A tryptophan set in a β-strand, with loops and helices around it, is the most distinctive residue of the site examined here. The target was an ArnR1-like winged helix-turn-helix domain-containing protein from Nitrososphaerota, and the binder was a nanobody of 122 residues. All structures and outcomes below were computed, and none was tested by experiment.

Target sequence: MDLIEESTKILSAALEGASRARIAALQQHLKHNEIEWLLKMLVDRKLLEMDSTSSSAYYWTTVNGVKLLEIRFNMERMLQAQKSLV

Starting nanobody: QVQLVESGGGSVQPGESLRLSCQASGRDFSRYSMAWYRQAPGKQRELVARITVRGNPFYGDSAWGRFTISRDNTRNTVYLQMTSLNVEDTAVYYCNGELKDRANDDVTTEYWGRGTQVTVSS

The two are predicted to dock like this:
Amino acid sequence: MDLIEESTKILSAALEGASRARIAALQQHLKHNEIEWLLKMLVDRKLLEMDSTSSSAYYWTTVNGVKLLEIRFNMERMLQAQKSLV
Amino acid sequence: QVQLVESGGGSVQPGESLRLSCQASGRDFSRYSMAWYRQAPGKQRELVARITVRGNPFYGDSAWGRFTISRDNTRNTVYLQMTSLNVEDTAVYYCNGELKDRANDDVTTEYWGRGTQVTVSS
Repeated sequence: MDLIEESTKILSAALEGASRARIAALQQHLKHNEIEWLLKMLVDRKLLEMDSTSSSAYYWTTVNGVKLLEIRFNMERMLQAQKSLV
Repeated sequence: QVQLVESGGGSVQPGESLRLSCQASGRDFSRYSMAWYRQAPGKQRELVARITVRGNPFYGDSAWGRFTISRDNTRNTVYLQMTSLNVEDTAVYYCNGELKDRANDDVTTEYWGRGTQVTVSS
């Protein structure tokens, strides 16, 4: 499991809010316990937050999660641009 | 349902700044994820910036470091502050709003403005 890649997918999906079912559907290649571990890790690191006001778990990417996404995208852009310029 | 009207477009020289505004009419603006897209002639429409329901911004590659998205839920308005404009920024800029139904999170309703032209030429 590529931790950064899978975390990026979850954080992107939850930018507009996402149910656990929605997140699981986007990560069908992962086992249930792997998805559960990722969600807990992201919440513990304050990159994702769980909204407990509904009967099912609903998640939102935090300000810190957005910053991580922006760093990841900027790194990819810089690496691709550097390859182009060489 | 919402109606979106962009303003603030125009012609500028390279290096100059513009501020685009998108006024939303209708209910529940604070529940919408808002975005700016742009489309240059012969190109695909691309995301410029998005601001989430909770006010968290993120930016496409073309906007990074130069553009700032913000929202004012009391005025039902989203803004795009553009700085250091260059010729490649010439495009029609579209306001976008998305409303997600939390009871059925597979359903998203999109709304689009008619666009505002931004032209950067020397």

Residues were numbered sequentially along each chain, without an antibody numbering scheme. The starting design, which could not be placed reliably on the target, served as the initial running best. Each variant was a single mutation of the running best at the time.

## Ser33→His

Computationally, the binder carrying Ser33→His in CDR1 bound unfavorably compared with the running best. The mutation replaced a small hydroxyl side chain with an imidazole ring. Neither design had a dependable binding mode, so contacts could not explain the decline, and serine was retained.

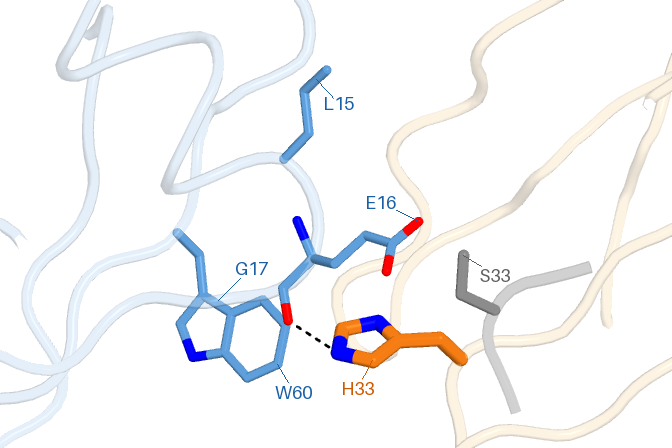
Ser33→His with target Leu15, Glu16, Gly17 and Trp60, showing the old side chain in gray, the new one in orange and the target's residues in blue. Each close-up shows one of several predicted models, with close polar atoms joined by dashes; the discussion ignores those that don't recur across predictions.

## Asp105→Glu

The predicted effect of Asp105→Glu in CDR3 on binding was neutral. The longer acid hydrogen-bonded to target Ser19, including its backbone, and lay against Ser19 and Arg22. These contacts brought no overall gain over the unsettled starting complex, and the mutation was not carried forward.

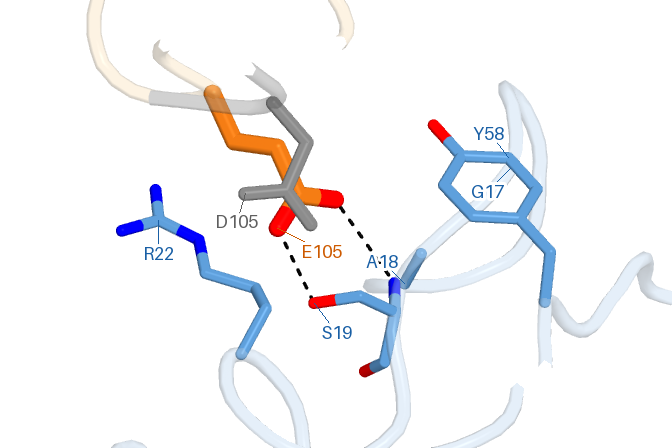
Asp105→Glu with target Ser19, Arg22 and Tyr58.

## Arg54→Val

The Arg54→Val variant was predicted to bind the target less avidly than the running best. This CDR2 position lost both its positive charge and its reach, but the binder's placement was uncertain before and after, so no particular contact could be blamed.

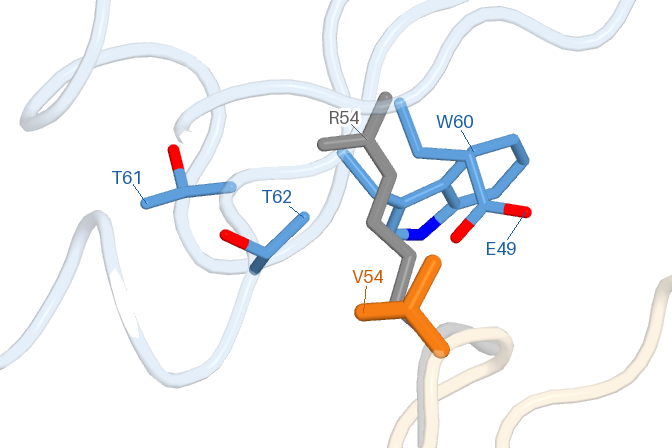
Arg54→Val with target Glu49, Trp60, Thr61 and Thr62, the old binder superimposed on the new pose.

## Arg54→Lys

In this binder, Arg54→Lys reduced predicted binding, and the complex remained poorly defined. Lysine preserved the charge, which suggested that charge alone was insufficient. Arginine's flat guanidinium group, able to donate several hydrogen bonds, may also have mattered.

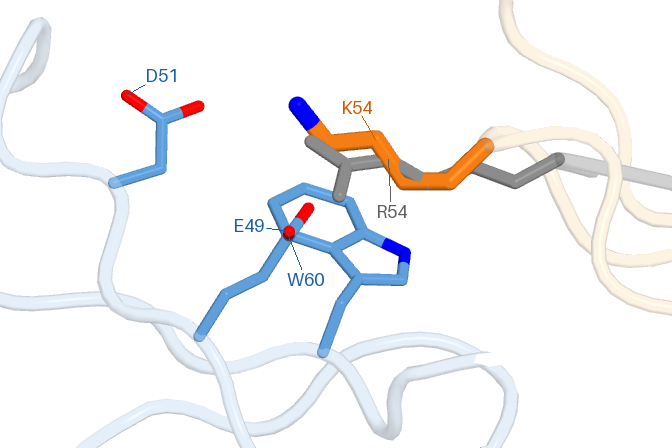
Arg54→Lys with target Glu49, Asp51 and Trp60.

## Arg54→Ser

In silico, the Arg54→Ser variant's affinity declined relative to the running best, again without a trustworthy pose. A small polar residue thus served no better than the hydrophobic or basic replacements, and arginine stayed.

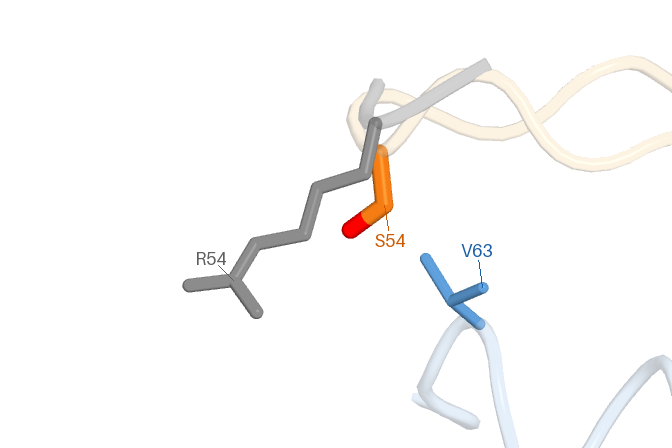
Arg54→Ser with target Val63, the old binder superimposed on the new pose.

## Asp105→Ile

Under the Asp105→Ile variant, interaction with the target was predicted to be disfavored. No reliable interface emerged to show why. Since glutamate had been tolerated, this CDR3 position may have preferred an acid to a branched hydrocarbon, and aspartate was kept.

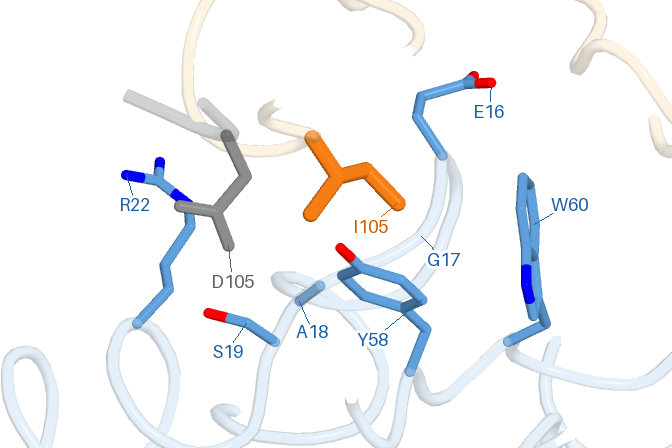
Asp105→Ile with target Glu16, Ser19, Arg22, Tyr58 and Trp60.

## Pro57→Tyr

Computationally, the binder carrying Pro57→Tyr in CDR2 bound less favorably than the running best. Both complexes were too uncertain to interpret. Proline restricts the backbone, so its loss may have loosened the loop, and the mutation was discarded.

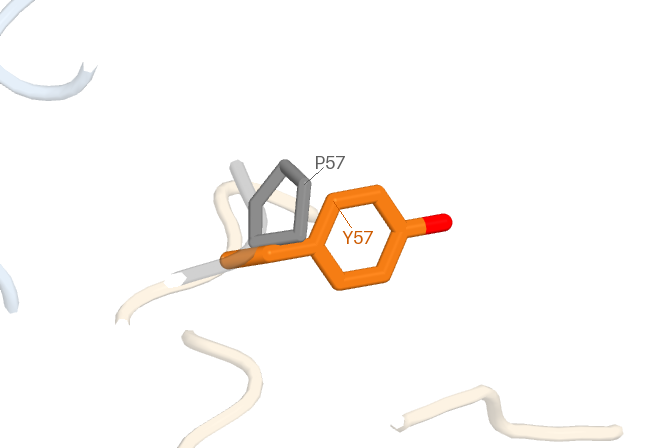
Pro57→Tyr, with no target residue near enough to be drawn.

## Arg102→His

The computed effect of Arg102→His in CDR3 on binding was positive. Whereas the arginine design had no settled position, the histidine hydrogen-bonded to the backbone of target Glu16 and rested against target Trp60. A compact ring with polar nitrogens plausibly suited a spot offering both an exposed loop backbone and an aromatic surface. This variant became the running best.

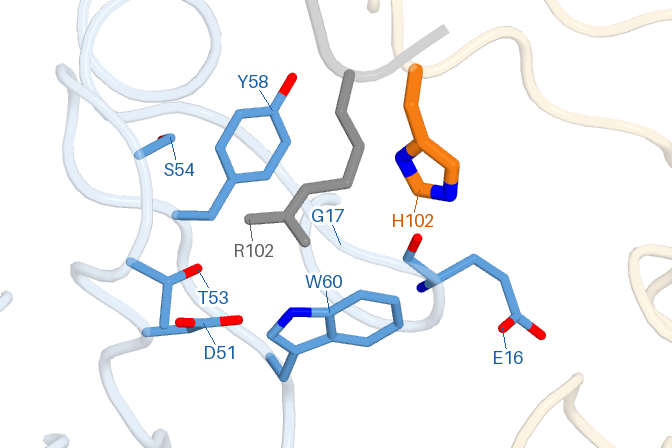
Arg102→His with target Glu16, Gly17, Tyr58 and Trp60.

## Val53→Thr

The Val53→Thr variant was expected to bind the target more avidly than the running best. In CDR2, valine had lain against target Glu16 and formed a backbone hydrogen bond with it. Threonine, of nearly the same shape, preserved both interactions and added a side-chain hydrogen bond to Glu16, while binder Ser33 lost its own bond to that residue. The hydroxyl was probably a better neighbor for the carboxylate than a methyl group had been, and the mutation was carried forward.

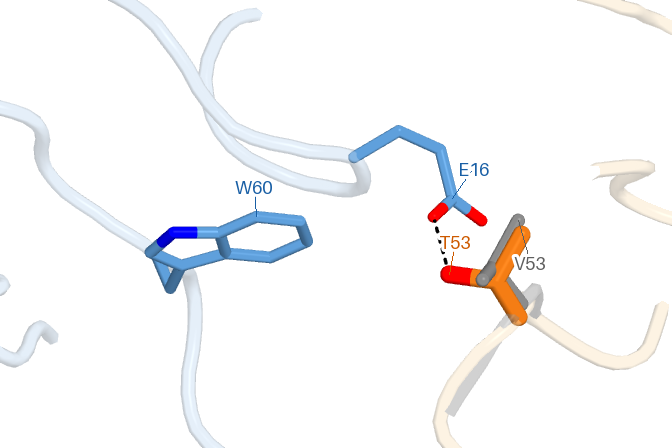
Val53→Thr with target Glu16 and Trp60.

## Phe58→Asp

In this binder, Phe58→Asp sharply reduced predicted binding. The CDR2 phenylalanine had covered Val66, Leu69, Glu70 and Phe73, a largely hydrophobic face of a target helix. With aspartate, the binder could no longer be placed with confidence. Removing the ring and bringing a negative charge toward nonpolar residues and Glu70 were both likely costs, and phenylalanine was retained.

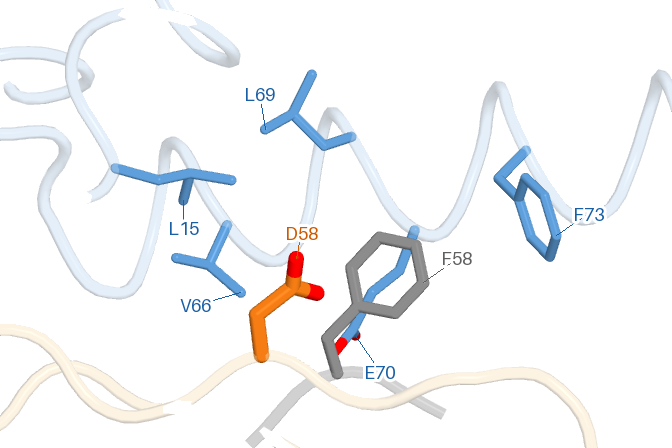
Phe58→Asp with target Leu15, Val66, Leu69, Glu70 and Phe73.

## Tyr59→Val

In silico, the Tyr59→Val variant's affinity fell below that of the running best. This CDR2 residue made backbone hydrogen bonds to target Glu70 and Asn74 with either side chain. The differences lay elsewhere: binder Trp64 gained contact with Asn74, and binder Glu46 lost its salt bridge to target Arg77. Tyrosine may therefore have helped indirectly, by positioning the neighboring framework, and it was kept.

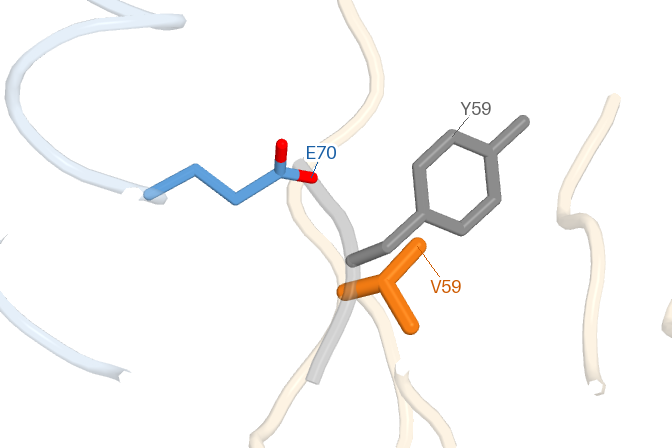
Tyr59→Val with target Glu70.

## Ser33→Thr

Under the Ser33→Thr variant, the modelled interaction with the target was disfavored. Serine had only grazed target Glu16, whereas threonine hydrogen-bonded to it, so the contacts did not account for the outcome. Histidine had also fared worse here, hinting that there was little room for anything larger than serine, which remained in place.

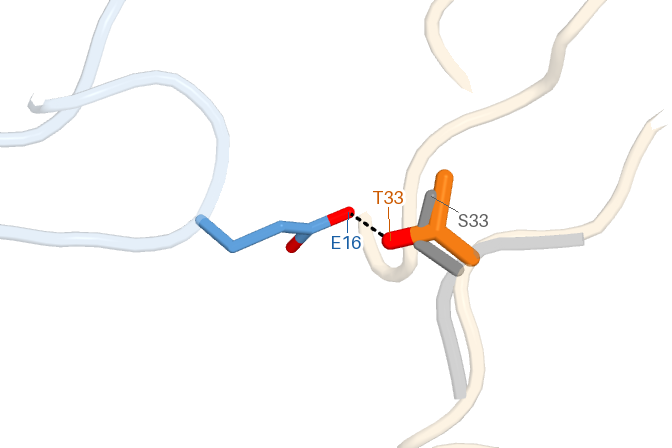
Ser33→Thr with target Glu16.

## Asn56→Tyr

Computationally, the binder carrying Asn56→Tyr in CDR2 bound far less favorably than the running best. Asparagine had sat against target Val63 and Val66, and with tyrosine no dependable binding mode remained. The long, rigid ring was probably too bulky to fit against this part of the helix, and the mutation was dropped.

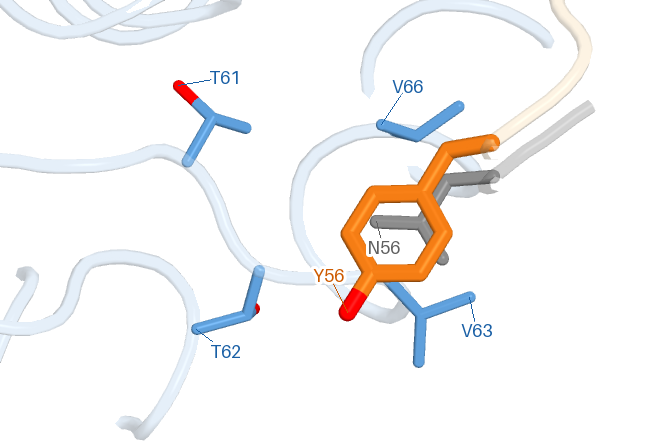
Asn56→Tyr with target Thr61, Thr62, Val63 and Val66.

## Pro57→Leu

The predicted effect of Pro57→Leu on binding was strongly negative. Proline had made only glancing contact with target Val66 and Glu70, yet the leucine variant lost its defined pose. Such slight contact could hardly explain the loss. More likely, proline held CDR2 in a shape that presented the adjacent binder residues, Asn56 and Phe58, to the helix.

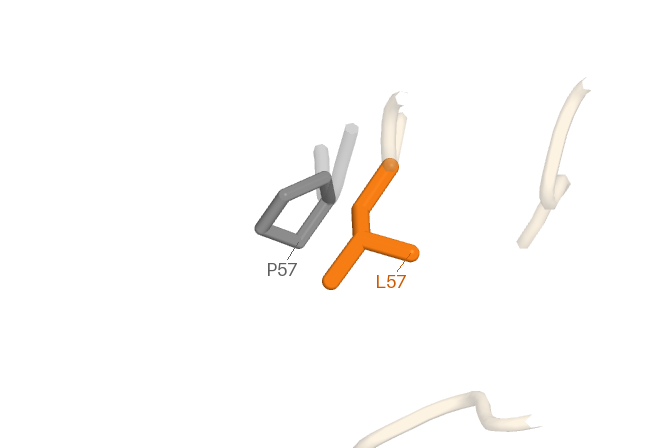
Pro57→Leu, with no target residue within drawing range.

## Pro57→Tyr in the updated binder

The Pro57→Tyr variant, now made with His102 and Thr53 present, was predicted to bind far less avidly than the running best. Proline's light contact with target Val66 and Glu70 again gave way to an uncertain complex. The decline with both aliphatic and aromatic replacements supported a conformational role, and proline stayed.

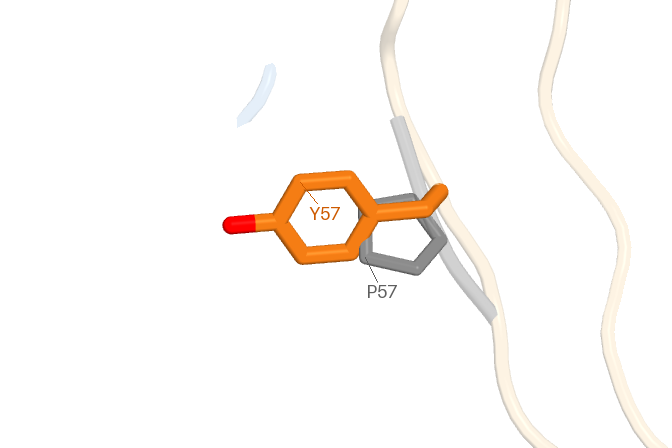
Pro57→Tyr in the updated binder, with no target residue close enough to show.

## Thr53→Glu

In this binder, Thr53→Glu greatly reduced computed binding. Threonine had nestled against target Glu16 and hydrogen-bonded to it through backbone and side chain, but the glutamate variant could not be positioned reliably. A longer, negatively charged residue would be expected to crowd and repel Glu16, unlike the compact, neutral valine and threonine. Threonine was retained.

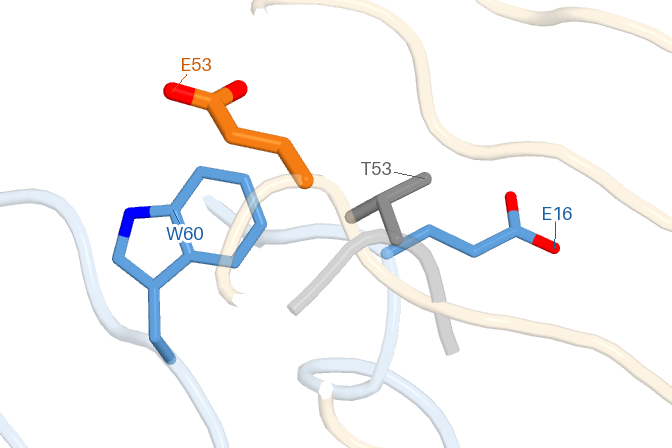
Thr53→Glu with target Glu16 and Trp60.

## Thr52→Phe

In silico, the Thr52→Phe variant's affinity improved over the running best. The CDR2 threonine had scarcely reached target Leu15 and Glu16. Phenylalanine lay against both and extended to Val66, apparently filling a partly hydrophobic space between the target's loop and helix. This variant became the running best.

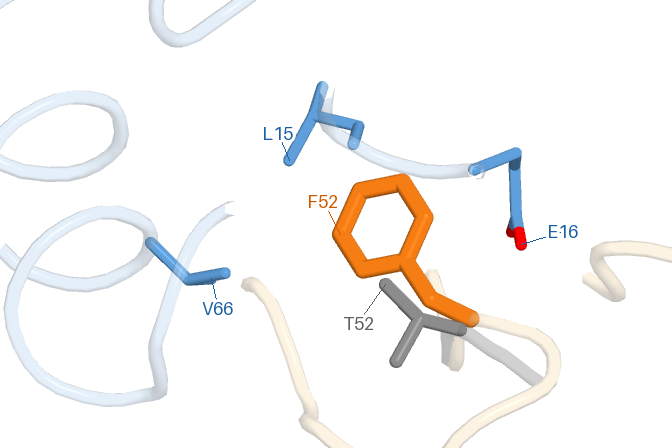
Thr52→Phe with target Leu15, Glu16 and Val66.

## Asn56→Ile

Under the Asn56→Ile variant, interaction with the target was predicted to be favored. In the Phe52 background, asparagine contacted target Val63 alone, while isoleucine engaged both Val63 and Val66. A branched aliphatic side chain probably matched these valines better than a polar amide, without the bulk of tyrosine. The mutation was carried forward.

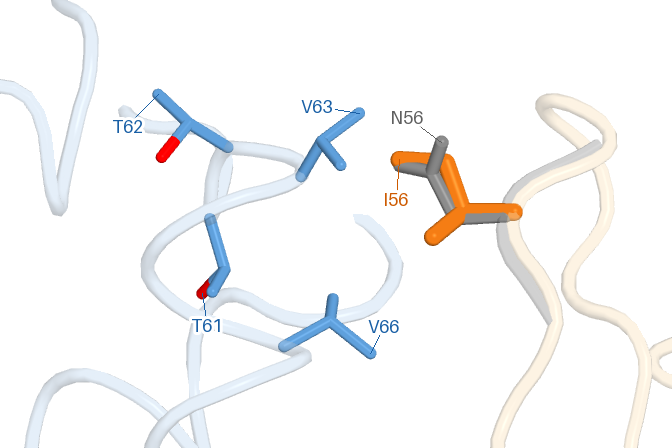
Asn56→Ile with target Thr61, Thr62, Val63 and Val66.

## The resulting design

The best design overall combined Thr52→Phe, Val53→Thr, Asn56→Ile and Arg102→His. It was predicted to bind far better than the starting nanobody, and its modelled interface was well defined.

Final nanobody: QVQLVESGGGSVQPGESLRLSCQASGRDFSRYSMAWYRQAPGKQRELVARIFTRGIPFYGDSAWGRFTISRDNTRNTVYLQMTSLNVEDTAVYYCNGELKDHANDDVTTEYWGRGTQVTVSS

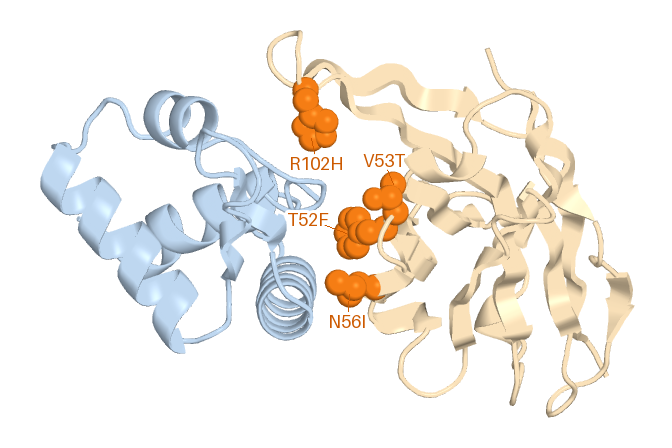
The whole final complex, with the target in pale blue, the binder in pale orange and the side chains that differ from the start as orange spheres.

## What the target wanted from a binder

The predictions favored a hydrophobic CDR2 surface against the target helix. Binder Phe58 covered Val66, Leu69, Glu70 and Phe73, Ile56 met Val63 and Val66, and Phe52 spanned from Val66 to Leu15 and Glu16. Aromatic rings suited positions 52 and 58, whereas position 56 did best with a medium-sized aliphatic residue. Framework Leu47 added contact with target Phe73.

Around target Glu16, the predictions favored compact hydrogen-bonding residues. Binder Thr53 engaged the glutamate directly, and His102 bonded to its backbone and, in the final complex, to target Tyr58. Binder Arg54 formed a salt bridge with target Glu49 and lay against Trp60, consistent with the earlier preference for arginine there.

Further polar contacts completed the interface. Binder Tyr59 made backbone hydrogen bonds to target Glu70 and Asn74, and Asp61 also bonded to Asn74. Binder Glu46 and Asp61 paired with target Arg77, and Asp106 with Arg22, although these acids were never varied and their individual worth was untested.

The changes to avoid, according to the predictions, were above all an acid at binder position 53 or 58, a bulky ring at 56 and replacement of Pro57. Smaller penalties followed from enlarging Ser33, replacing Arg54, shortening Tyr59 to valine or putting isoleucine at 105. What the predictions favored was a side chain matched to its patch of target in both size and polarity, on a CDR2 loop that kept its proline.